# Minibinder design against a Chitinophaga TlpA family protein disulfide reductase

Target, a TlpA family protein disulfide reductase from Chitinophaga: MNAFVMIWSFWMAAAVTRVSPAELESRLNRTDSPVVVNLWATWCAPCVEELPYFEKAAKKYPGVKFIYLSLDLDDAYPHQINAFIQKLGLTGEVWWMEESNANKYASIIDAQWKGSLPATLFIHPGKKYRKFVQGAMDEGAVMREVEWLVKNKSY

Starting minibinder: GNDEHSSFYYFQYFLELIRLAKKAAKNGDKELLKEVIEEFVEFVKKFPDDEVAREFAKQFLEFLKKVLKEMKKAQ

Predicted starting complex, target first:
Amino acid sequence: MNAFVMIWSFWMAAAVTRVSPAELESRLNRTDSPVVVNLWATWCAPCVEELPYFEKAAKKYPGVKFIYLSLDLDDAYPHQINAFIQKLGLTGEVWWMEESNANKYASIIDAQWKGSLPATLFIHPGKKYRKFVQGAMDEGAVMREVEWLVKNKSY
Amino acid sequence: GNDEHSSFYYFQYFLELIRLAKKAAKNGDKELLKEVIEEFVEFVKKFPDDEVAREFAKQFLEFLKKVLKEMKKAQ
């Protein structure tokens, strides 16, 4: 009787990816697909409450890359963040911003951002489309913004 | 001269208060939690008309409810 099955049960539990400000910028600049970057934290109730709306949009628009960028301090990485991924059933990519000083990455996100959560960046690199939404979004707002992003209404 | 970076002061400040509240919950440290609450109250007094700070205050209070619930379970 062979116990190797237990070893395979396994690596998919460690979903969160650590990113530096430089890695965030590089990865966003290299993508050719539409991207949604949602800024959240495990302690932010309105952030967590809106995440299911983004997951619903992710299922409807599979050509859009959904990135859930955690701004938690390092005490949440990786275990608390991974616990939220499991609890919420997140299928998009979850990244953790390893830099705690927002001054070092805020310009990559949006020049007008003052640290409020939640916030969401909508980017279509090939169409020069960029929109930054501050504050919680209801399901209708999320769906409208993603639909707009996909339909490429930037002239 | 780097006071222009103060635009993220509220964000950084709340992150550290959150960390301390988590520590208080983990350790059952009611005195630390009291100090965190007092620090938060003094902070809020300084910025009643700032929308960003007000939103963080609401989010902190919701998180504090969660911390208090966790500390009651540790009794």

All structures and binding effects described here are computed predictions, not measurements.

## 1. R19Y/V52H/F56T

The predicted effect of R19Y/V52H/F56T is strongly negative. Y19 still meets target L73 but cannot keep arginine's salt bridge to target D74, and position 52 trades target K114 for S116. Threonine loses the hold F56 has on target W43, G115 and S116, a plausible cost, though no mutation is isolated here.

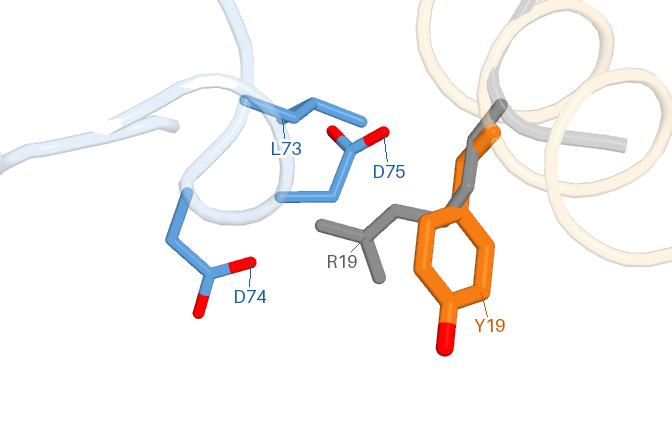
R19Y beside target L73, D74 and D75, with the old side chain gray, the new one orange and target residues blue. Dashes in these pictures mark polar contacts in a single prediction; the discussion ignores those that don't recur across predictions.

## 2. K22H/F56N

K22H/F56N is predicted to impair binding severely. The mutant cannot be placed reliably, so its contacts are unknown. It gives up both K22, which forms a salt bridge with target D75 and a hydrogen bond with Q80, and the ring covering target W43; either loss could matter.

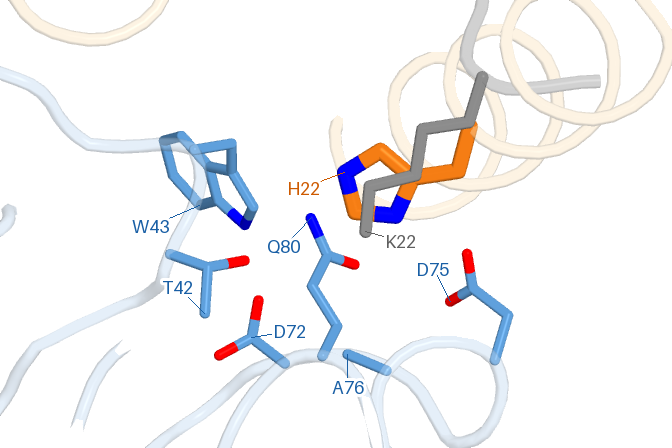
K22H laid onto the earlier pose, near target W43, D75 and Q80.

## 3. F8L/F63V

F8L/F63V is predicted to be harmless, and the parent sequence stays. Leucine retains target A102, N103, A106 and W113 but not K114 or G115, while V63 only grazes target W43. The binder loses R19's salt bridge, but its F11 gains target W113 and its Q12 hydrogen-bonds to the target's A102 backbone, perhaps compensating.

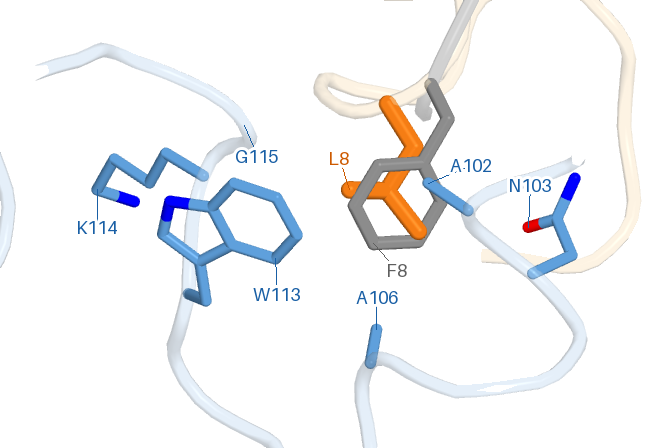
F8L among target A102, N103, A106, W113, K114 and G115.

## 4. L15Q/E42D

With L15Q/E42D, predicted affinity is higher, and this mutant becomes the parent sequence. Glutamine keeps leucine's contacts with target W43 and L73 and adds hydrogen bonds to W43 and the L71 backbone. Binder position 42, on helix 2, has no lasting target contact either way, so the amide is the likelier, though unproven, cause.

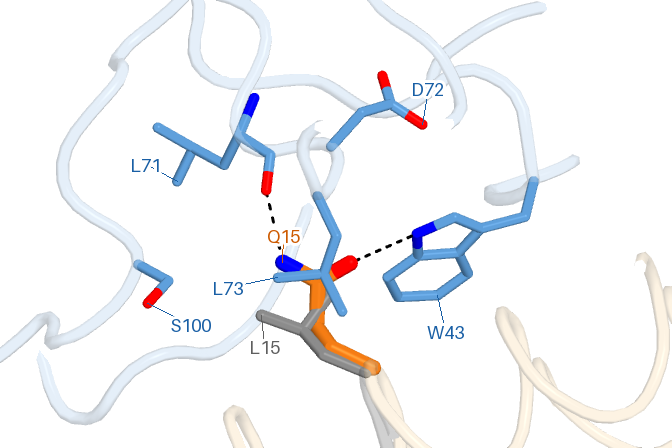
L15Q beside target W43, L71 and L73.

## 5. F56L

The modelled interface improves with F56L, which is carried forward. In place of a ring resting on target W43, G115 and S116, helix 3 presents a leucine that only brushes W43 and G115. Binder F11 gains target W113, so the smaller hydrophobe may let its neighbours settle better.

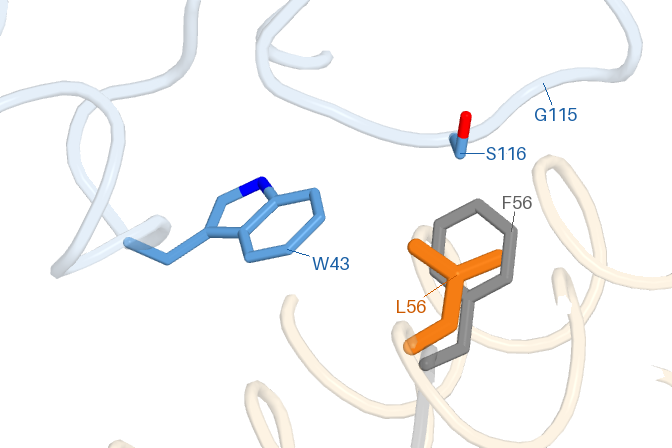
F56L next to target W43, G115 and S116.

## 6. E4D/F11E

E4D/F11E is predicted to be very harmful. No dependable binding arrangement emerges. Binder E4 has no regular target partner in the parent sequence, whereas F11 sits among target L71, A102, W113, G115 and L117. Putting a charge in that largely nonpolar pocket is the probable problem.

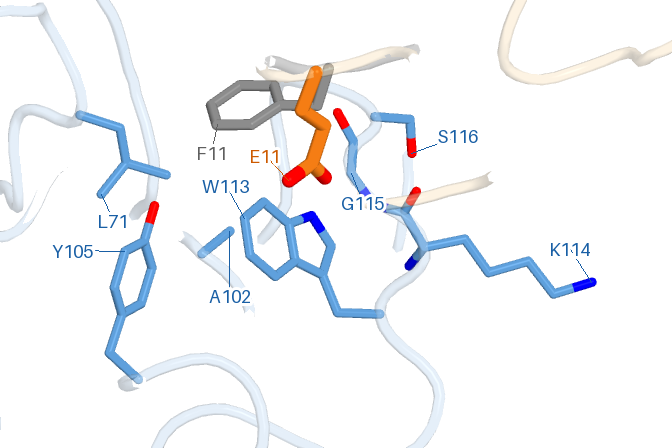
F11E laid onto the earlier pose, near target L71, A102, W113 and G115.

## 7. L56A/F63Y

Predicted affinity is much lower for L56A/F63Y. Alanine loses even leucine's light contact with the target, while Y63 meets target W43 as phenylalanine does. Binder F11 exchanges target A102 and W113 for W43, and Q12 loses its backbone hydrogen bond. Position 56 may now be too small, although the added hydroxyl could also contribute.

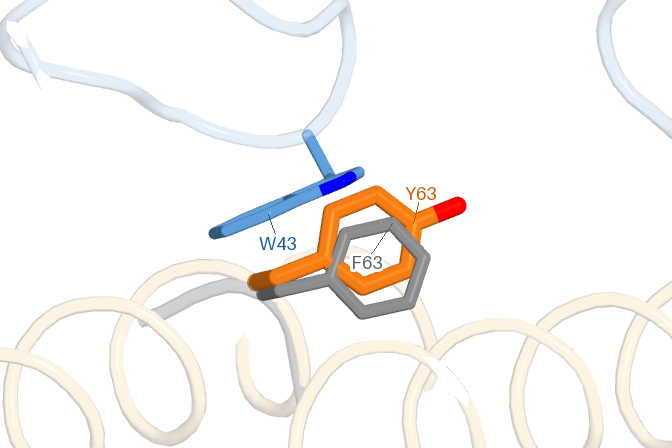
F63Y against target W43.

## 8. F11V

F11V is predicted to impair binding. Valine gains target W43 and a backbone-to-backbone hydrogen bond with G115, but no longer reaches L71 or A102. Binder F8 also loses target A102, A106 and W113, despite new contacts from binder S7 and Y9. The short, branched side chain apparently underfills the pocket.

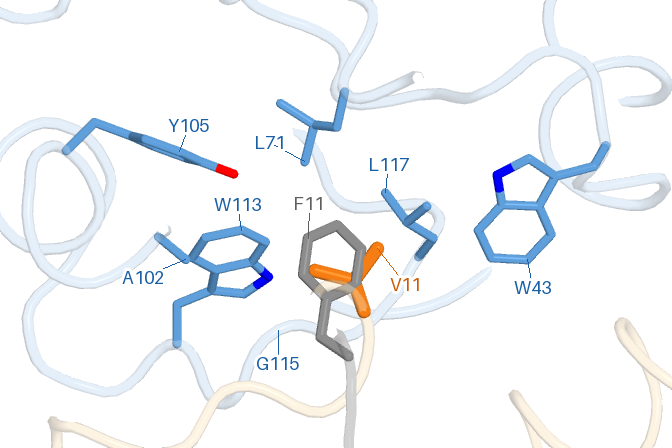
F11V among target W43, L71, A102, W113, G115 and L117.

## 9. S7P/I18V/Q59I

S7P/I18V/Q59I is predicted to be helpful and becomes the parent sequence. P7 and V18 keep their predecessors' partners, target K114 and W43 respectively. Position 59 gives up a hydrogen bond to the target's L117 backbone and spreads from P46 onto W43 and C44. Isoleucine plausibly suits this nonpolar patch, but the credit belongs to the set.

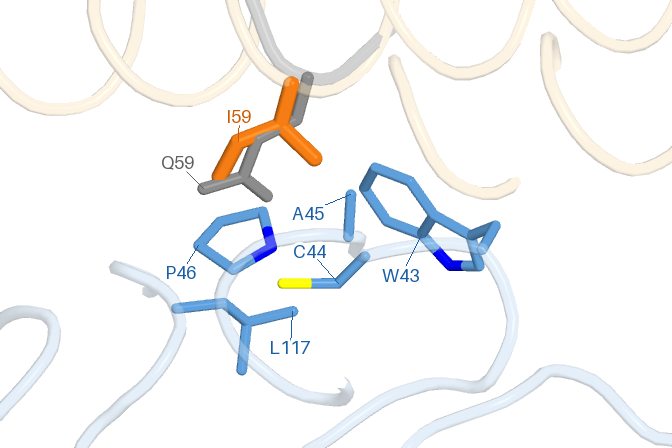
Q59I beside target W43, C44, P46 and L117.

## 10. Q15F

The modelled interface deteriorates sharply with Q15F. The binder shifts, and position 15 loses both hydrogen bonds along with its hold on target W43 and L73. Binder F11 loses target L117, and Q12 its bond to A102. The ring, unable to replace the amide's bonds, is probably too bulky for a site that also accepts leucine.

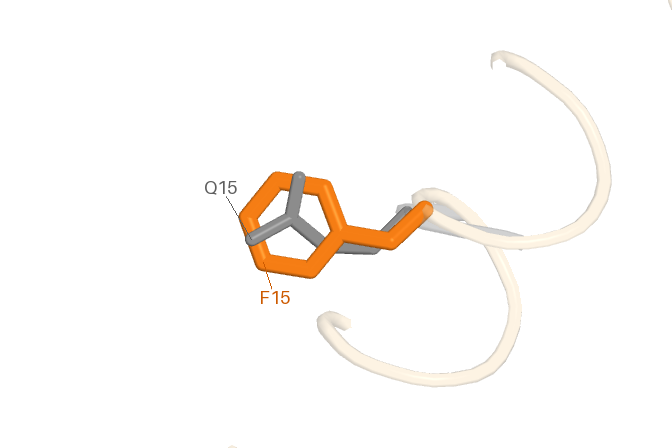
Q15F, with the old binder laid onto the new pose and no target residue close enough to draw.

## 11. F11L/F14I/L61A

Predicted affinity is essentially unchanged by F11L/F14I/L61A, which is not kept. L11 retains only target W113 and G115, and hydrogen bonds from binder Q12 to target A102 and from Q15 to target W43 disappear. I14 sits more firmly against W43 than F14 does, possibly offsetting this. Position 61 stays off the interface.

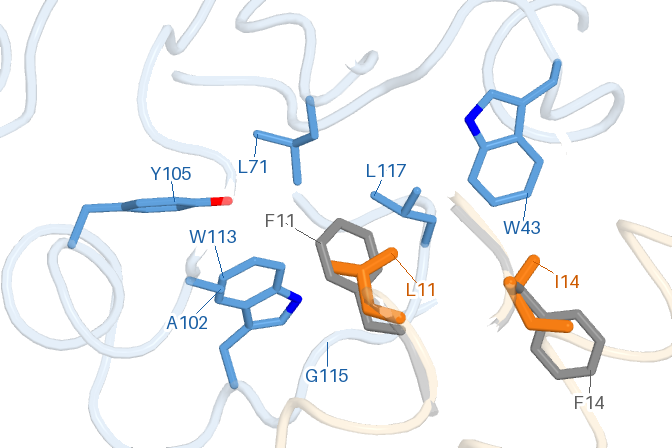
F11L and F14I near target W43, L71, W113, G115 and L117.

## 12. P48K

The predicted effect of P48K is neutral, so the parent sequence stands. Neither residue at this binder loop position engages the target consistently, and binder V52 loses target S116 at no evident cost.

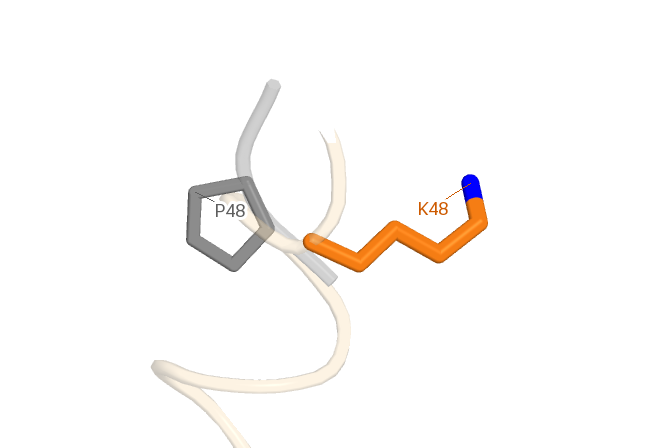
P48K, with no target residue close enough to draw.

## 13. F14E/L56Y

For F14E/L56Y, the predicted effect is negative. Tyrosine goes beyond leucine's light touch, lying against target W43, G115 and S116 and hydrogen-bonding to the G115 and L117 backbones. Yet binder F11 loses target W113 and G115, and Q15 its hydrogen bond to W43. The ring may crowd F11, or E14 may bring an unwelcome charge against target W43.

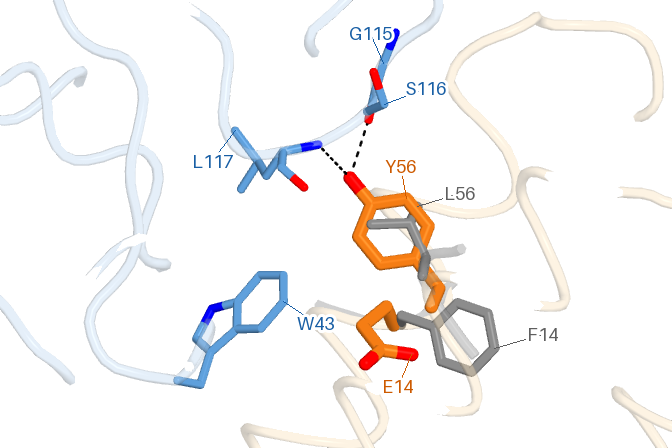
L56Y and F14E near target W43, G115, S116 and L117.

## 14. R19Y/E55V

R19Y/E55V leaves predicted affinity about level and is not adopted. Y19 leans on target D75, replacing arginine's L73 contact and D74 salt bridge. Unlike E55, V55 reaches target S116 and L117, though only lightly.

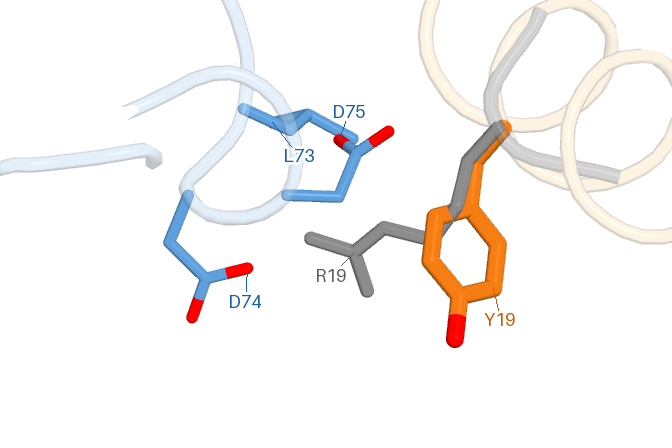
R19Y near target L73, D74 and D75.

## 15. E16Y/V18F/K66V

The modelled interface deteriorates greatly with E16Y/V18F/K66V. Position 16 still skims target L73, position 18 still meets target W43, and position 66 loses a faint contact with target A45. Binder F11 and L56 gain contact with W43, and R19 a salt bridge to target D75. These contacts do not explain the decline.

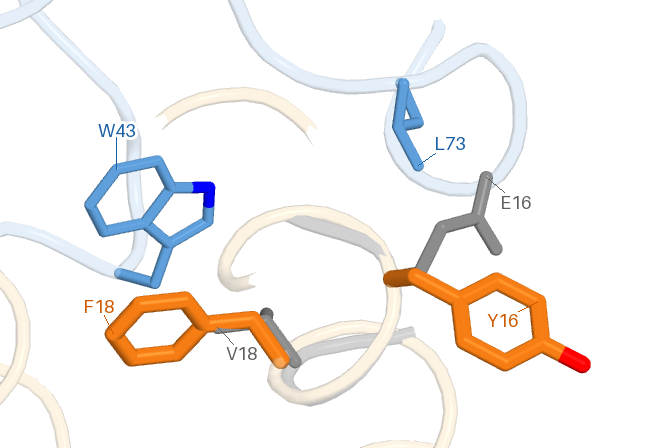
V18F and E16Y beside target W43 and L73.

## 16. R19Y

R19Y alone is predicted to be harmless, with no gain, and the parent sequence is retained. Tyrosine again swaps target L73 and D74 for D75. The salt bridge therefore seems dispensable, which points to V52H or F56T in mutant 1, although that parent sequence differs.

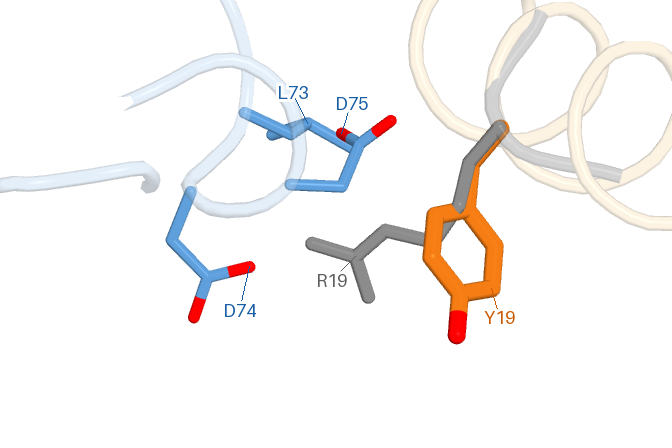
R19Y with target L73, D74 and D75.

## The resulting design

The best design is mutant 9, which carries S7P/L15Q/I18V/E42D/F56L/Q59I relative to the start. Its predicted affinity is far higher, and its interface is modelled with confidence.

Final sequence: GNDEHSPFYYFQYFQELVRLAKKAAKNGDKELLKEVIEEFVDFVKKFPDDEVARELAKIFLEFLKKVLKEMKKAQ

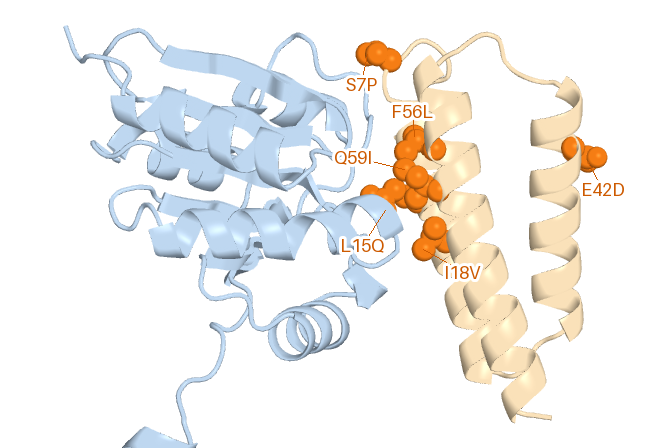
The final complex, with the target pale blue, the binder pale orange and side chains that differ from the start as orange spheres.

## What this target wants

The predictions favor a mostly hydrophobic face on helices 1 and 3 surrounding target W43, with V18, I59 and F63 against it and I59 extending to target C44 and P46. Binder F8 and F11 cover the patch around target A102, W113 and G115. Position 11 favors a large hydrophobe: valine is predicted to be harmful, the glutamate mutant fares far worse, and leucine holds level alongside other mutations.

At position 15, the predictions favor glutamine, which hydrogen-bonds to target W43 and the L71 backbone, and strongly disfavor phenylalanine. Position 56 does best with a medium hydrophobe. Leucine outperforms phenylalanine, and every mutant with alanine, threonine, asparagine or tyrosine there has lower predicted affinity, though each carries other mutations.

Binder R19 and K22 face target D74 and D75. R19 appears replaceable, while K22 is never changed alone and is prudent to keep. Extra contacts are not enough to raise predicted affinity, especially when they come at the expense of those made by binder F11 and Q15.